# Nanobody substitutions against the bacterial site-specific recombinase XerC

Target sequence: MPASDDERIAAARAYIEALVSHDADKVPFAPGCTRIEFGVKTGFSGDHLRRSLNGGPQYRIIRGTSVPEFTVDGDVVRAKFDLVTKPSIAGRRVGAHIDETFLIPAEDGTIHHIKAVVRPFLTS

Starting nanobody (both chains are numbered sequentially, not by an antibody scheme): QVKLEESGGGLVQAGGSLRLSCAASERISSNFVMAWFRQAPGAEREFVAVIFWSDGSTYYADSVKGRFTISRDNAKVTVYLQMNNLKREDTAVYFCAVAPEEGGNLLGFLGGYWGQGTQVTVSS

Every structure and outcome here is a computed prediction, with no laboratory measurement behind it.

## Step 1: p.Gly108Phe and p.Phe109Leu

Is this pair in the binder's CDR3 loop a gain, a loss or neutral for binding?

It is a predicted loss. Gly108 only grazes target Gln58, and Phe109 has no steady contact. The variant cannot be placed reliably on the target, so the contacts do not explain the drop.

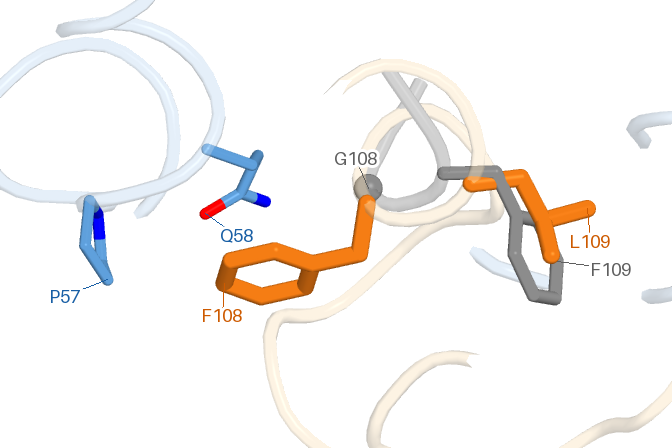
Substitutions p.Gly108Phe and p.Phe109Leu with target Pro57 and Gln58, showing old side chains in gray, new ones in orange and target residues in blue. Only one of the repeated predictions is pictured each time, with dashes for its possible hydrogen bonds; the text counts only contacts that most of the models share.

## Step 2: p.Gly108Phe

If the starting binder carried only p.Gly108Phe, would it bind more strongly?

No, binding is predicted to weaken. The light touch on target Gln58 again gives way to an uncertain pose. This substitution is harmful by itself, perhaps because the loop needs glycine's small size or flexibility.

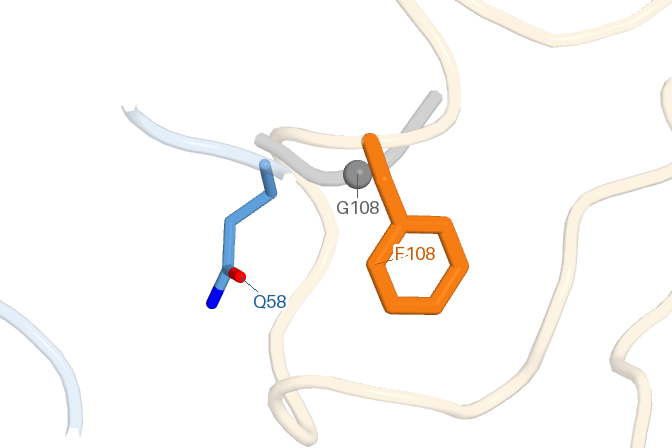
Substitution p.Gly108Phe with target Gln58.

## Step 3: p.Phe109Leu and p.Leu110Lys

How would these CDR3 substitutions change the starting binder's interaction with the target?

They are expected to weaken it greatly. Phe109 has no lasting contact, but Leu110 rests on Val94, Ala96 and Pro120 in the target's strands. No dependable pose emerges. A charge on that nonpolar patch is a plausible cause, though the pair cannot establish it.

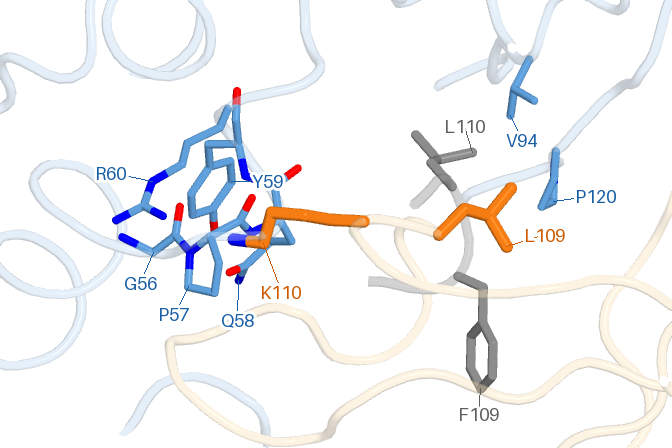
Substitutions p.Phe109Leu and p.Leu110Lys, overlaid on the earlier pose, with target Gln58, Val94 and Pro120.

## Step 4: p.Glu102Tyr and p.Asn105Gly

Does this CDR3 pair count as a gain, a loss or neutral?

It is a predicted gain. Glu102 has no steady partner, whereas Tyr102 lies against Pro57 and Gln58 in a target helix, and aromatic rings often pack well on proline. Asn105 packs against target Glu37 and Thr42 and hydrogen-bonds to target Tyr59; Gly105 merely brushes Arg35, Glu37, Thr42 and Gln58.

Nearby, binder Leu106 trades its packing on target Glu37 for Val40 and Thr42, binder Phe37 reaches target Phe38, and binder Gly103 loses its backbone hydrogen bond to Gln58. The added packing may outweigh the lost bonds, but neither substitution can take sole credit. Both are carried forward in the best design so far.

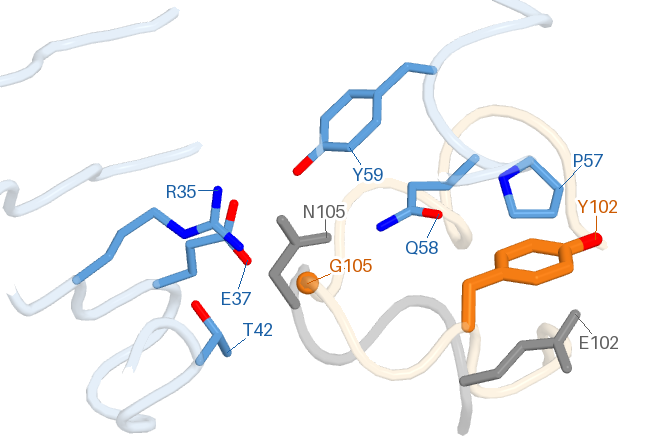
Substitutions p.Glu102Tyr and p.Asn105Gly with target Glu37, Thr42, Pro57, Gln58 and Tyr59.

## Step 5: p.Leu110Lys

If the best design so far carried p.Leu110Lys, would its binding get stronger?

No, it is predicted to become much weaker. Leu110 now covers target Thr85 as well as Val94, Ala96 and Pro120, while the lysine variant has no clear placement. This largely nonpolar patch probably depends on leucine's fit and cannot compensate for burying a charge.

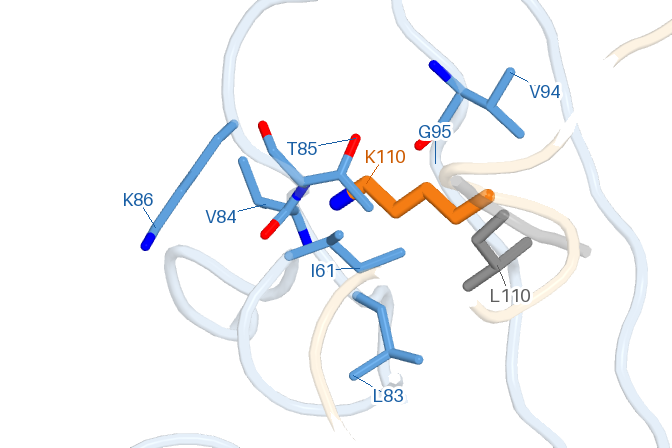
Substitution p.Leu110Lys, overlaid on the earlier pose, with target Ile61, Leu83, Thr85 and Val94.

## Step 6: p.Gly104Ala

How would p.Gly104Ala in CDR3 change the interaction?

It is expected to weaken it sharply. The backbone of Gly104 hydrogen-bonds to Arg35 on a target strand, and with alanine the pose becomes uncertain. That bond may require a backbone shape or a close approach that only glycine allows.

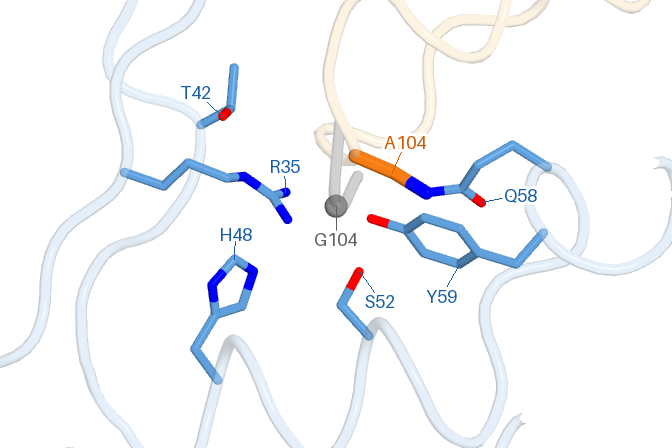
Substitution p.Gly104Ala with target Arg35, Thr42 and Gln58.

## Step 7: p.Gly108Ser and p.Leu110Lys

Is this combination a gain, a loss or neutral?

It is a large predicted loss. Gly108 skims target Gln58 and Leu110 sits on the nonpolar patch, but the variant finds no reliable pose. Lysine alone already causes a large drop, so serine's effect remains unknown.

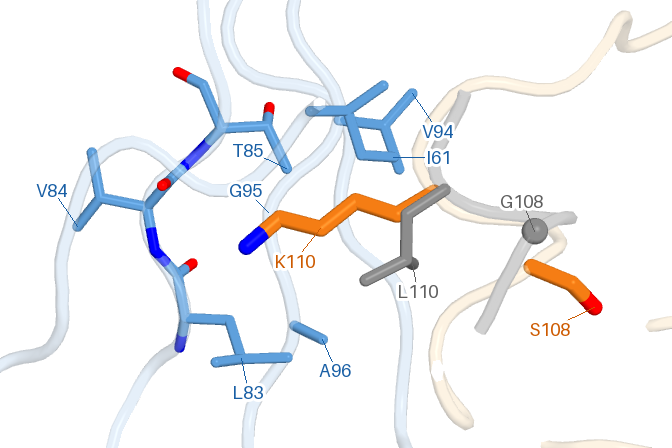
Substitutions p.Gly108Ser and p.Leu110Lys, overlaid on the earlier pose, with target Thr85, Val94 and Ala96.

## Step 8: p.Tyr102Trp and p.Leu110Val

With p.Tyr102Trp and p.Leu110Val, would the binder hold on more tightly?

No, its predicted binding is far weaker. Tyr102's packing on target Pro57 and Gln58 and Leu110's on the strands give way to an unresolved pose. Valine may be too short or tryptophan too bulky; the pair does not separate these possibilities.

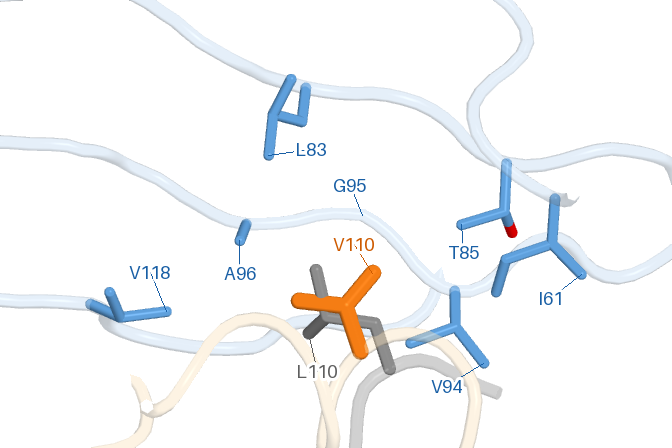
Substitution p.Leu110Val with target Thr85, Val94 and Ala96.

## Step 9: p.Phe52Val and p.Leu110Trp

What would these substitutions in CDR2 and CDR3 do to the interaction?

They are predicted to weaken it severely. Binder Phe52 leans on target Val40, and Leu110 on the patch around Val94. The variant cannot be positioned with confidence. Shrinking the first side chain could leave a gap, and enlarging the second could cause crowding.

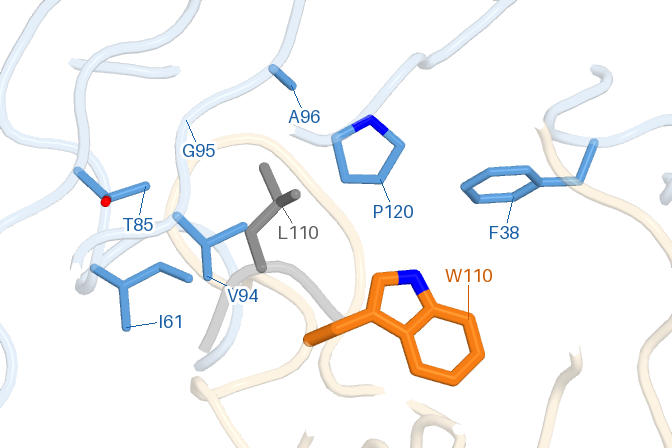
Substitution p.Leu110Trp, overlaid on the earlier pose, with target Thr85, Val94, Ala96 and Pro120.

## Step 10: p.Gly104Pro

Should p.Gly104Pro be classed as a gain, a loss or neutral?

It is a large predicted loss. Gly104 bonds through its backbone to target Arg35, while the proline variant has no trustworthy pose. Proline restricts the backbone and, like alanine, adds bulk, supporting the inference that this position needs glycine.

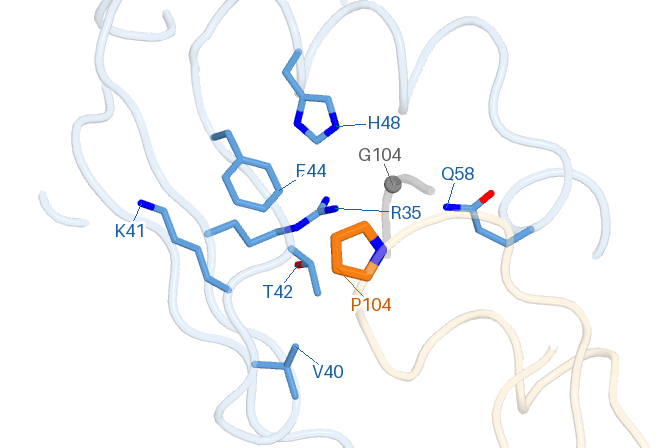
Substitution p.Gly104Pro, overlaid on the earlier pose, with target Arg35, Thr42 and His48.

## Step 11: p.Tyr102Ser

If the binder carried p.Tyr102Ser, would binding strengthen?

No, it is expected to weaken. Ser102 forms a hydrogen bond to target Gln58 but gives up tyrosine's packing on Pro57 and Gln58. Covering this helix surface appears to be worth more than the new bond.

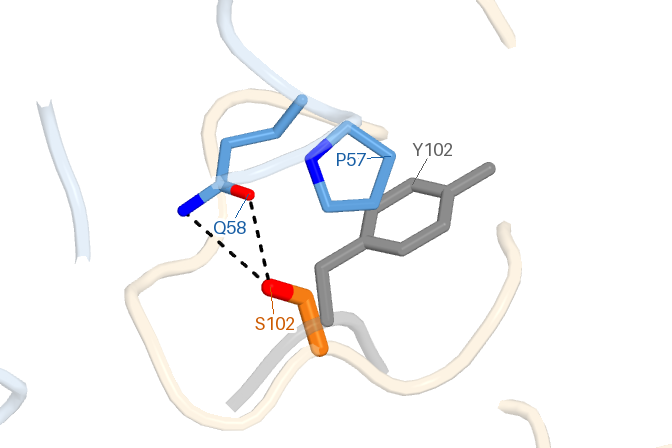
Substitution p.Tyr102Ser with target Pro57 and Gln58.

## Step 12: p.Tyr102Leu and p.Leu110Pro

How would this pair alter the interaction?

It is predicted to weaken it greatly. The original residues pack on the target's Pro57 helix and Val94 patch, respectively, and no convincing pose survives their replacement. Leucine lacks tyrosine's flat face and proline may distort the loop, so either could be responsible.

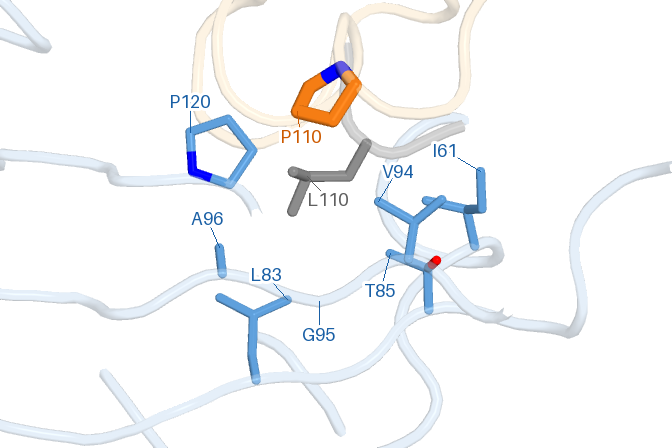
Substitution p.Leu110Pro with target Thr85, Val94, Ala96 and Pro120.

## Step 13: p.Tyr102Arg

Is p.Tyr102Arg a gain, a loss or neutral?

It is a predicted loss. Arg102 still packs against target Pro57 but no longer against Gln58, although binder Gly103 gains backbone hydrogen bonds to target Ser52 and Gln58. As with serine, new polar contacts seem unable to replace the ring's coverage.

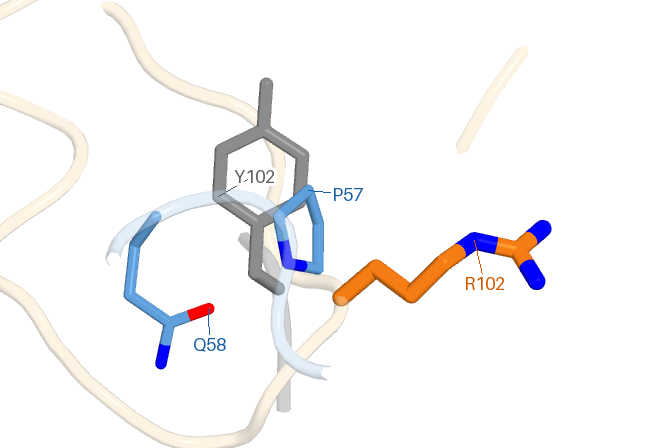
Substitution p.Tyr102Arg with target Pro57 and Gln58.

## Step 14: p.Gly105Ser and p.Leu110Phe

Would p.Gly105Ser with p.Leu110Phe make binding stronger?

No, the prediction is much weaker binding. Gly105 lightly touches target Arg35, Glu37, Thr42 and Gln58, and Leu110 occupies the strand patch; the variant's placement is uncertain. Phenylalanine may be the wrong shape despite being nonpolar, but serine could also contribute.

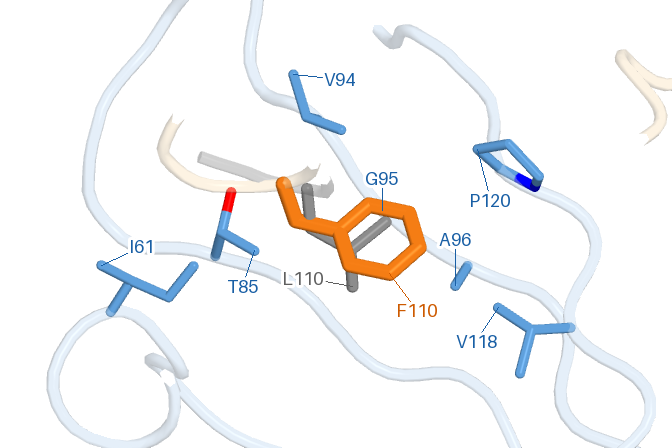
Substitution p.Leu110Phe with target Thr85, Val94, Ala96 and Pro120.

## Step 15: p.Val50Leu

How would p.Val50Leu in CDR2 change the interaction?

It is predicted to strengthen it. Val50 scarcely reaches target Val40, whereas Leu50 packs against both Val40 and the loop residue Phe38. The longer side chain probably fills space beside these hydrophobic residues. This substitution is carried forward.

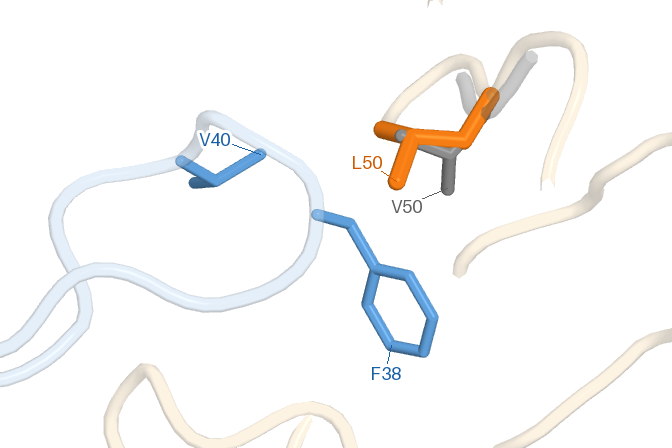
Substitution p.Val50Leu with target Phe38 and Val40.

## The resulting design

The best design overall carries p.Val50Leu, p.Glu102Tyr and p.Asn105Gly. Its predicted binding is far better than the starting nanobody's, and confidence in its modelled interface is moderate.

Final sequence: QVKLEESGGGLVQAGGSLRLSCAASERISSNFVMAWFRQAPGAEREFVALIFWSDGSTYYADSVKGRFTISRDNAKVTVYLQMNNLKREDTAVYFCAVAPEYGGGLLGFLGGYWGQGTQVTVSS

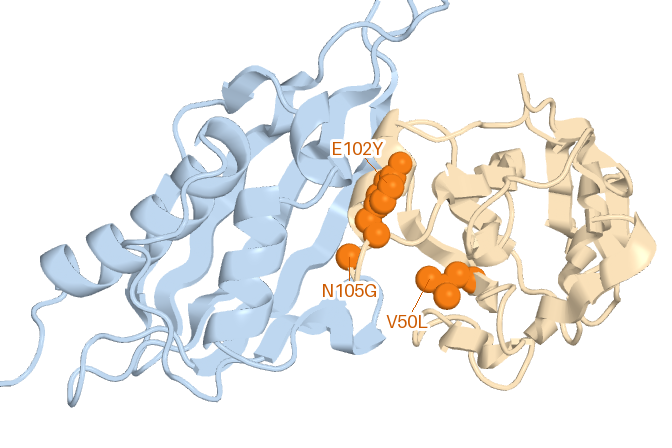
The whole final complex, with the target in pale blue, the binder in pale orange and side chains that differ from the start as orange spheres.

## What XerC wants from a binder

The predictions favor hydrophobic cover for target Phe38 and Val40, supplied by binder Phe37, Phe47, Leu50, Phe52, Tyr59 and Leu106. Binder Leu107 packs on target Tyr59, Leu83 and Val118. From the framework, Phe37, Arg45 and Trp114 meet target Pro120, and Glu44 forms a salt bridge with target Arg119. Most of these binder positions were never varied, so their importance is inferred from contacts.

In CDR3, the predictions favor tyrosine at 102, over serine or arginine, to cover target Pro57 and Gln58. They also favor leucine at 110 against target Thr85, Val94 and Ala96. Every variant replacing that leucine fares far worse, although only lysine was tried alone. Glycine is preferred at 104 and 108, while Gly105 is supported only in combination with Tyr102.

The modelled results argue against a lysine at 110, alanine or proline at 104, phenylalanine at 108, and trading the ring at 102 for hydrogen bonds.